The target was a CDI immunity protein domain-containing protein from Gammaproteobacteria, possibly represented here by a single domain. The binder was a nanobody (VHH) of 124 residues.

Target sequence: MMNEYIFNKIDCDNDKYWVIKSFFNSLNLSEKLLDGVSNIINRTGFVINEMYCHFPDLNNYDPEWHFEGIMFGVCEDEIVVPESVGFSYVRLACEKYLQLHPEDSAKVSTLLAQLP

Starting nanobody: QVQLQESGGGLVQPGGSLRLSCAASGRPLSRASTGWFRQAPGKGREFVASIRPSDGSTDYTDSVKGRFTISRDNAKNTMYLQMNNLKPEDTATYYCARGMRRYSLRDESYAIHWGQGTQVTVSS

A model of the two together, with the target as the first chain:
Amino acid sequence: MMNEYIFNKIDCDNDKYWVIKSFFNSLNLSEKLLDGVSNIINRTGFVINEMYCHFPDLNNYDPEWHFEGIMFGVCEDEIVVPESVGFSYVRLACEKYLQLHPEDSAKVSTLLAQLP
Amino acid sequence: QVQLQESGGGLVQPGGSLRLSCAASGRPLSRASTGWFRQAPGKGREFVASIRPSDGSTDYTDSVKGRFTISRDNAKNTMYLQMNNLKPEDTATYYCARGMRRYSLRDESYAIHWGQGTQVTVSS
Repeated sequence: MMNEYIFNKIDCDNDKYWVIKSFFNSLNLSEKLLDGVSNIINRTGFVINEMYCHFPDLNNYDPEWHFEGIMFGVCEDEIVVPESVGFSYVRLACEKYLQLHPEDSAKVSTLLAQLP
Repeated sequence: QVQLQESGGGLVQPGGSLRLSCAASGRPLSRASTGWFRQAPGKGREFVASIRPSDGSTDYTDSVKGRFTISRDNAKNTMYLQMNNLKPEDTATYYCARGMRRYSLRDESYAIHWGQGTQVTVSS
């Protein structure tokens, strides 16, 4: 069976943003990529299996929630990036998803129109 | 792959002490939330203690505070639970667990990897 990932050939040693690529690959394998994209667009944090994405919560007493930008995680691997970087990867993930799933073009177009 | 192996369980009299160990392979325990759960016969598995990866802070369920101490040796990739002043109600199978970098293990659903368990029996 030929497997096609959203992001192929992830370079964990040299790609600064490899965690984001791994995050979207894992969401897609769980058939949750579009759900995750919708949550990110709405700035709603979520956890699916071992993948998570969060926005800052300055009202949380735990200072680990006072970061700036968008947090992406897969199990023990985590990155916080500026919102512009995070949303650029959301857009790219949607575009690659559409290449794999042209039948979802209406859903993907609706999501892409909502990106900043 | 992460593998977790508990050891150090056994039979002990009330008031006694045991030290449980959880040796990990594959990934560092220090990069994720780690902790101990226990399950008495016929009961659900309950949270006992955890260590947070960011600052090493610890958390305990109320019934073990002051008696149990969780610790971690990063060089050996091993977590410990020192159990003092043991009571019959501490009788259970004890499991070590490793979760994500985020999220408290107080919610068991955030645990990703589990050990096989080690039996602790407190009986006169």

The site on the target took in strand residues F46, V47, Y52, H54, M71, D77 and E78, helix residues E64 and W65, and loop residues N49, E50, D62, C75 and E76. It thus mixed acidic side chains with hydrophobic and aromatic ones. Numbering runs sequentially along each chain and follows no antibody scheme. All structures were computed, and each reported effect rests on how the modelled interface was rated, not on measurement.

Every mutation was made in the nanobody, on the running best, which at first was the starting design.

Round 1 made R52->N in CDR2, which was predicted to be strongly deleterious. R52 had formed salt bridges with the target's D62 and E64 and had also rested against E64. Asparagine is shorter and uncharged, so it probably could not serve this acidic pair. The variant could not be placed reliably on the target and was dropped.

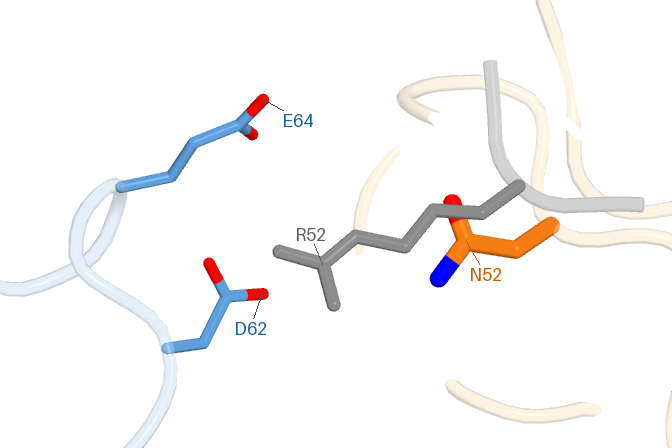
R52->N near the target's D62 and E64, with the old side chain in gray, the new one in orange and target residues in blue. These views use one predicted model apiece and draw its polar contacts as dashes; a bond that most other predictions lack is treated as absent in the text.

In round 2, G99->S and Y103->W, both in CDR3, were together predicted to be strongly deleterious. G99 had only grazed the target's C75, whereas Y103 had lain against V47, Y52 and H54 and hydrogen-bonded to H54. No dependable pose emerged. Tryptophan is bulkier and lacks the hydroxyl, and serine restricts a backbone that glycine leaves flexible, so either could have been responsible.

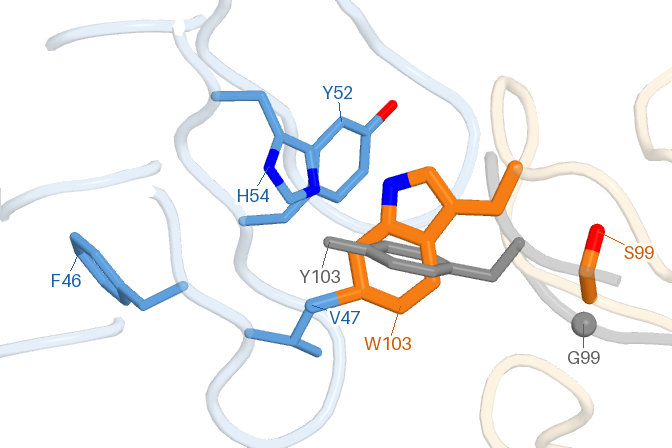
Y103->W and G99->S, shown with the target's F46, V47, Y52 and H54.

M100->L in CDR3, the mutation of round 3, was predicted to be deleterious. The methionine had nestled among the target's V47, E50, Y52 and C75, and with leucine the binding mode became uncertain. Both residues are hydrophobic, which suggested that shape mattered here: a flexible, unbranched chain may fit where a branched one does not.

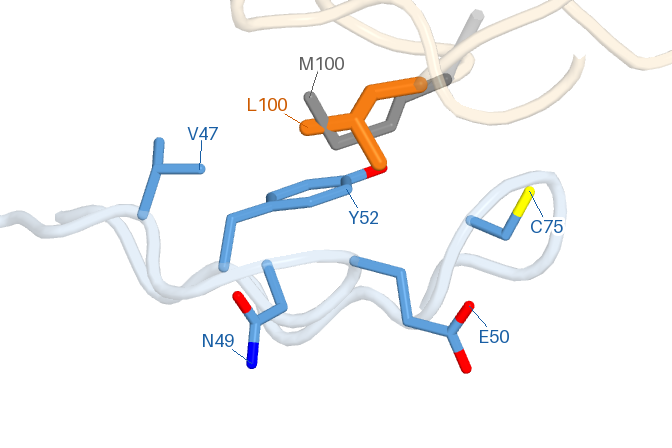
M100->L among the target's V47, N49, E50, Y52 and C75.

Round 4 combined M100->V with I112->T, also in CDR3, and the pair was predicted to be strongly deleterious. Valine offered less reach toward the surface that M100 had covered, while threonine put a smaller, more polar group where I112 had leaned on the target's E50. The complex was too uncertain to read, and the loss could not be divided between the mutations.

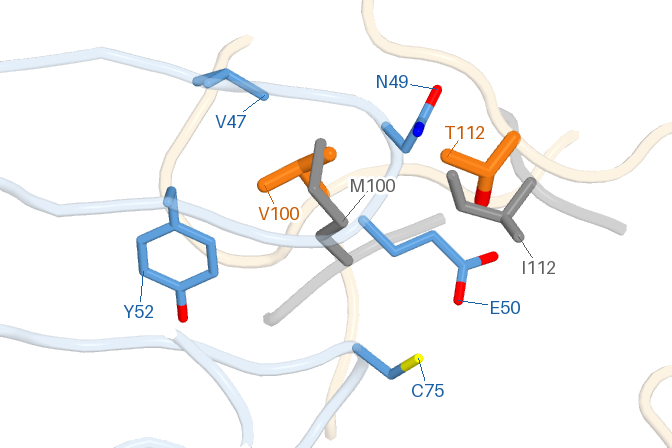
M100->V and I112->T beside the target's V47, N49, E50, Y52 and C75.

Y103->G followed in round 5 and was predicted to be deleterious. Glycine kept no consistent contact with the target. Removing the ring gave up the packing on V47, Y52 and H54 along with the hydrogen bond to H54, which plausibly accounted for the decline.

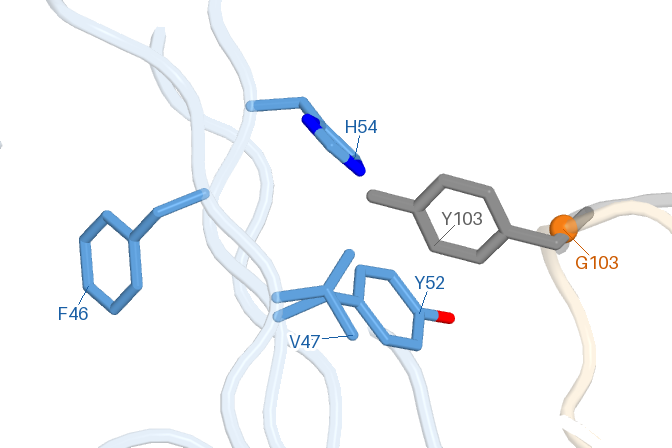
Y103->G facing the target's F46, V47, Y52 and H54.

Round 6 tested R52->T, a mutation predicted to be strongly deleterious. As with asparagine, no trustworthy pose replaced the one in which arginine had bridged the target's D62 and E64. Both short, neutral replacements had now fared badly, pointing to a need for length, positive charge or both.

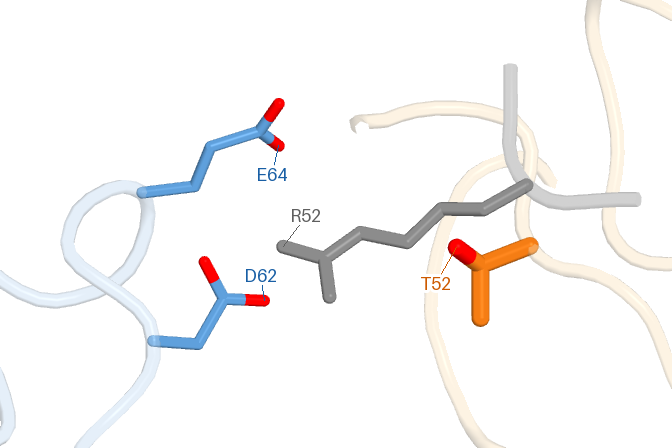
R52->T next to the target's D62 and E64.

For round 7, R27->N in CDR1 was paired with H113->F in CDR3, and the result was predicted to be strongly deleterious. R27 had made a salt bridge with the target's E76, while H113 had made no lasting target contact. The variant's placement was unreliable. Loss of the charge pair was the more obvious explanation, but an effect of F113 on the loop could not be excluded.

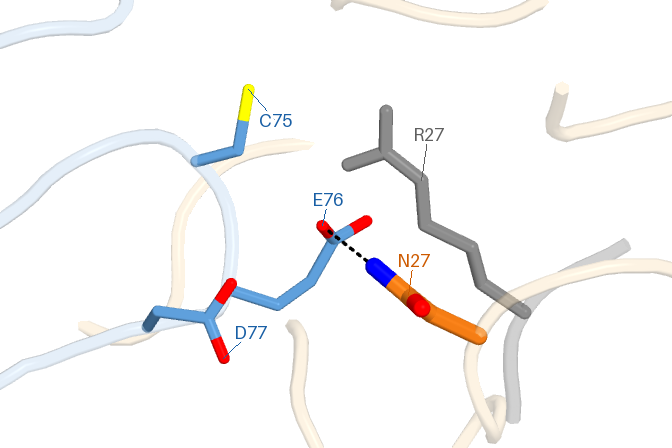
R27->N with the target's C75, E76 and D77.

Round 8 introduced Y103->R, which was predicted to be strongly deleterious. The tyrosine's contacts with the target's V47, Y52 and H54 gave way to an ill-defined complex. Arginine fared even worse than glycine had, perhaps because it both removed the ring and brought a charge to a largely nonpolar patch. The acidity of the wider site did not make a cation suitable everywhere.

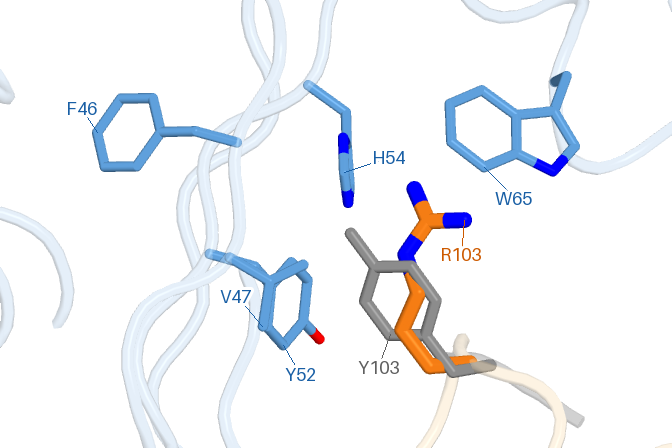
Y103->R near the target's F46, V47, Y52, H54 and W65.

The mutation in round 9, S54->A in CDR2, was predicted to be deleterious. Serine had hydrogen-bonded to the target's E64, and alanine made no persistent target contact. Since the two differ only by a hydroxyl, that hydrogen bond appeared to be a useful part of the interface.

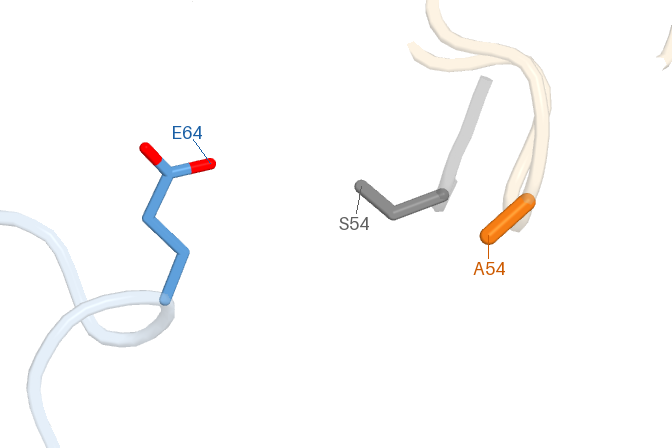
S54->A opposite the target's E64.

In round 10, R31->Y in CDR1 was predicted to be strongly deleterious. R31 had formed a salt bridge with the target's D77, packed against E76 and hydrogen-bonded to the E76 backbone. The tyrosine variant had no well-defined position on the target. Tyrosine can pack and donate a hydrogen bond, but it is rigid and neutral, and presumably matched these adjacent acids poorly.

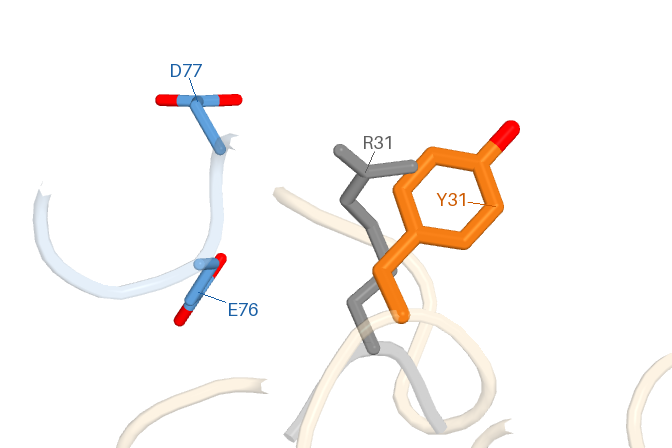
R31->Y alongside the target's E76 and D77.

Round 11 made I112->K, which was predicted to be beneficial. Lysine lay against the target's E50, as isoleucine had. No salt bridge appeared there, although a positive charge near the glutamate may have improved the general electrostatic match. Elsewhere, R27 gained a salt bridge with the target's D77, R31 lost its hydrogen bond to the E76 backbone, and M100 lost contact with V47. This variant became the running best.

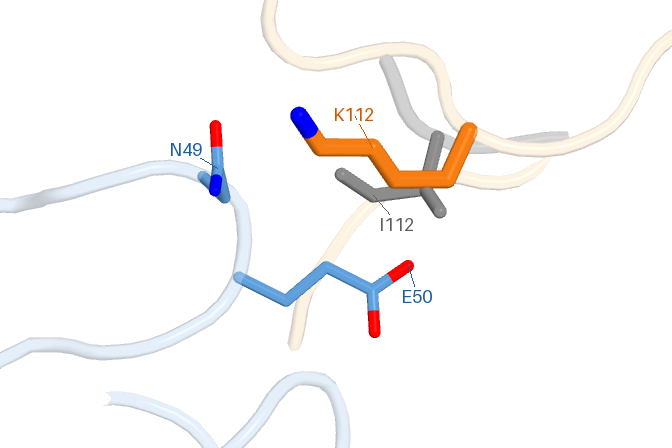
I112->K beside the target's N49 and E50.

K112->T, tried in round 12, was predicted to be deleterious. Threonine still touched the target's E50 and also reached C75, but R31 no longer packed on E76, and S54 and R102 no longer packed on E64. Lysine had now outperformed both isoleucine and threonine, consistent with a preference for a long, positive side chain. K112 was retained.

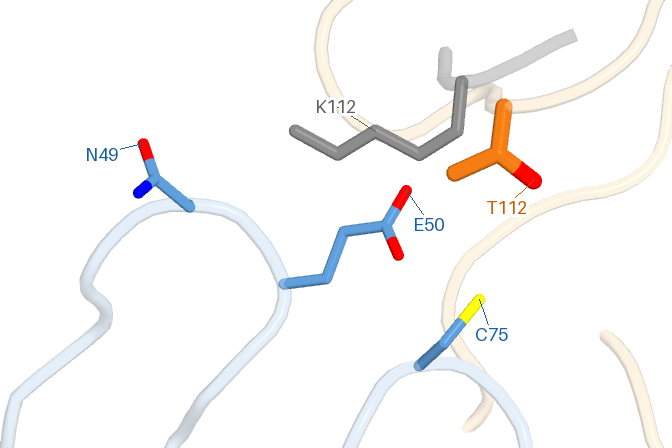
K112->T with the target's N49, E50 and C75.

Round 13 tested S54->R, and this was predicted to be neutral. In the running best, serine had both hydrogen-bonded to the target's E64 and rested on it. Arginine kept the packing and made a salt bridge instead, while R102 lost its own packing against E64. Taken with the alanine result, this suggested that a polar partner for E64 was useful but that extra charge added little, possibly because R52 and R102 already paired with it. S54 stayed.

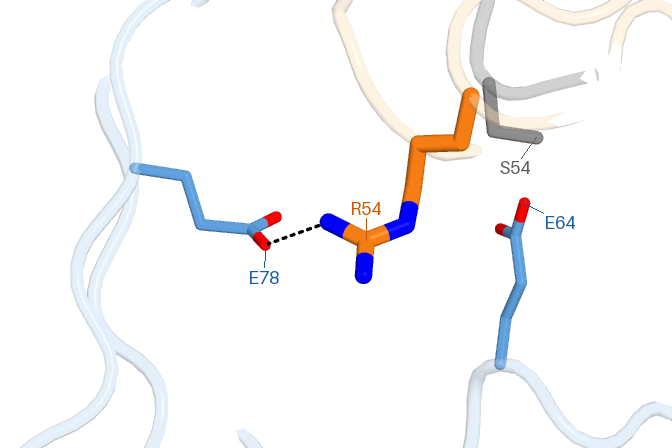
S54->R near the target's E64 and E78.

Round 14 brought together R31->S and K112->T, a combination predicted to be strongly deleterious. R31 had been packing on the target's E76 and pairing with D77, and K112 had been lying against E50. No credible pose was found. K112->T alone had cost less in round 12, so removing R31 probably added to the damage, in keeping with the tyrosine result.

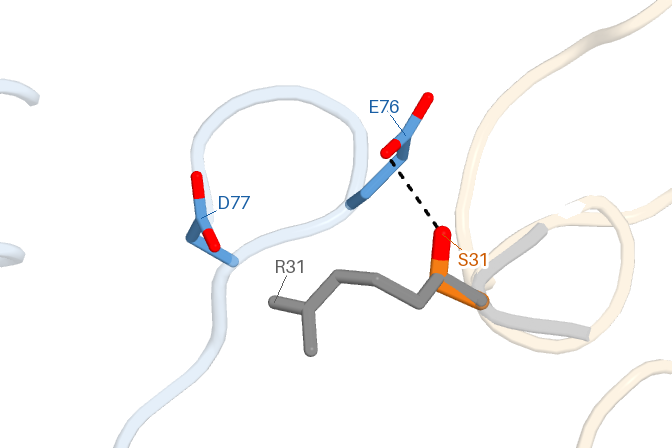
R31->S by the target's E76 and D77.

In round 15, A32->G in CDR1 and Y110->F in CDR3 were jointly predicted to be beneficial. A32 had packed on the target's E76 and Y110 on V47, and each replacement only brushed the same partner. K112 gained contact with C75, while R27 and R31 stopped packing on E76 and S54 stopped packing on E64. These contacts did not explain the gain. Slightly smaller side chains may have let the loops settle differently, but neither mutation was tested alone. Both were carried into the new running best.

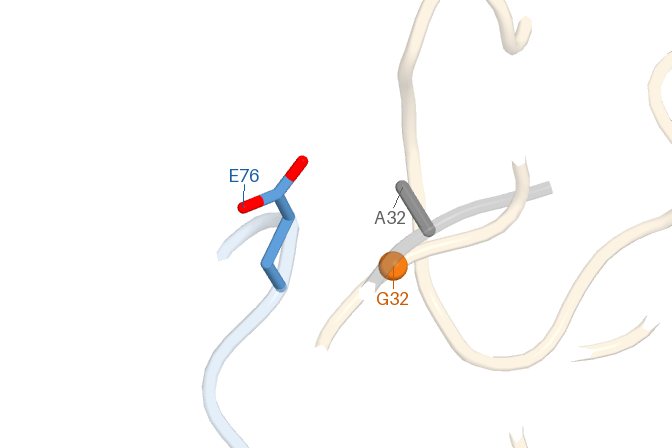
A32->G next to the target's E76.

Round 16 paired S54->G with G99->S, and the variant was predicted to be strongly deleterious. Glycine removed the hydroxyl that had bonded to the target's E64, and serine added a side chain where G99 had lightly touched C75 and E76. The resulting pose was unreliable. Both variants containing G99->S had fared very poorly, but each carried another mutation, so its role remained unresolved. The running best was unchanged.

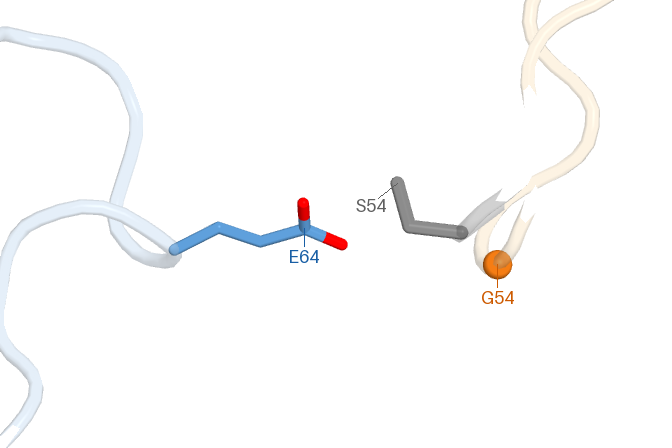
S54->G near the target's E64, with the variant laid onto the earlier design's pose.

The best design overall came from round 15 and carried A32->G, Y110->F and I112->K. It was predicted to be far better than the start, with moderate confidence in its modelled interface.

Final nanobody: QVQLQESGGGLVQPGGSLRLSCAASGRPLSRGSTGWFRQAPGKGREFVASIRPSDGSTDYTDSVKGRFTISRDNAKNTMYLQMNNLKPEDTATYYCARGMRRYSLRDESFAKHWGQGTQVTVSS

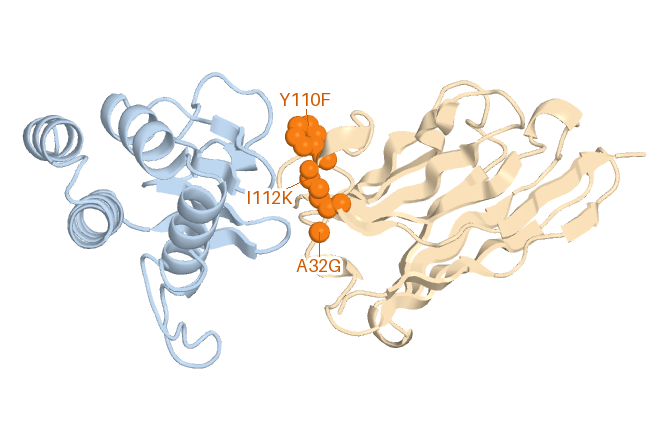
The whole final complex, with the target in pale blue, the binder in pale orange and the side chains that differ from the start as orange spheres.

The predictions favored a binder that met the target's acids with long, positive side chains. The clearest cases were R52, paired with the target's D62 and E64, and R31, paired with D77. Lysine was preferred at binder position 112, against E50 and C75, and position 54 did best with a polar partner for E64, whether serine or arginine. R27 bridged the target's E76 and D77 but was never mutated alone. Three unmutated arginines also carried the modelled interface: R98 paired with E76, R101 made a backbone hydrogen bond with C75, and R102 bridged E64 and E78 while lying on Y52, W65 and M71.

For the less polar part of the site, the predictions favored flexible M100 against the target's E50, Y52 and C75, and aromatic Y103 on V47 and Y52 with its hydrogen bond to H54. G32 and F110 were favored as a pair. The changes to avoid, by the same predictions, were neutral replacements for R31 or R52, branching at position 100, glycine or arginine at 103, and loss of the polar group at 54. Glycine remained the safer choice at 99.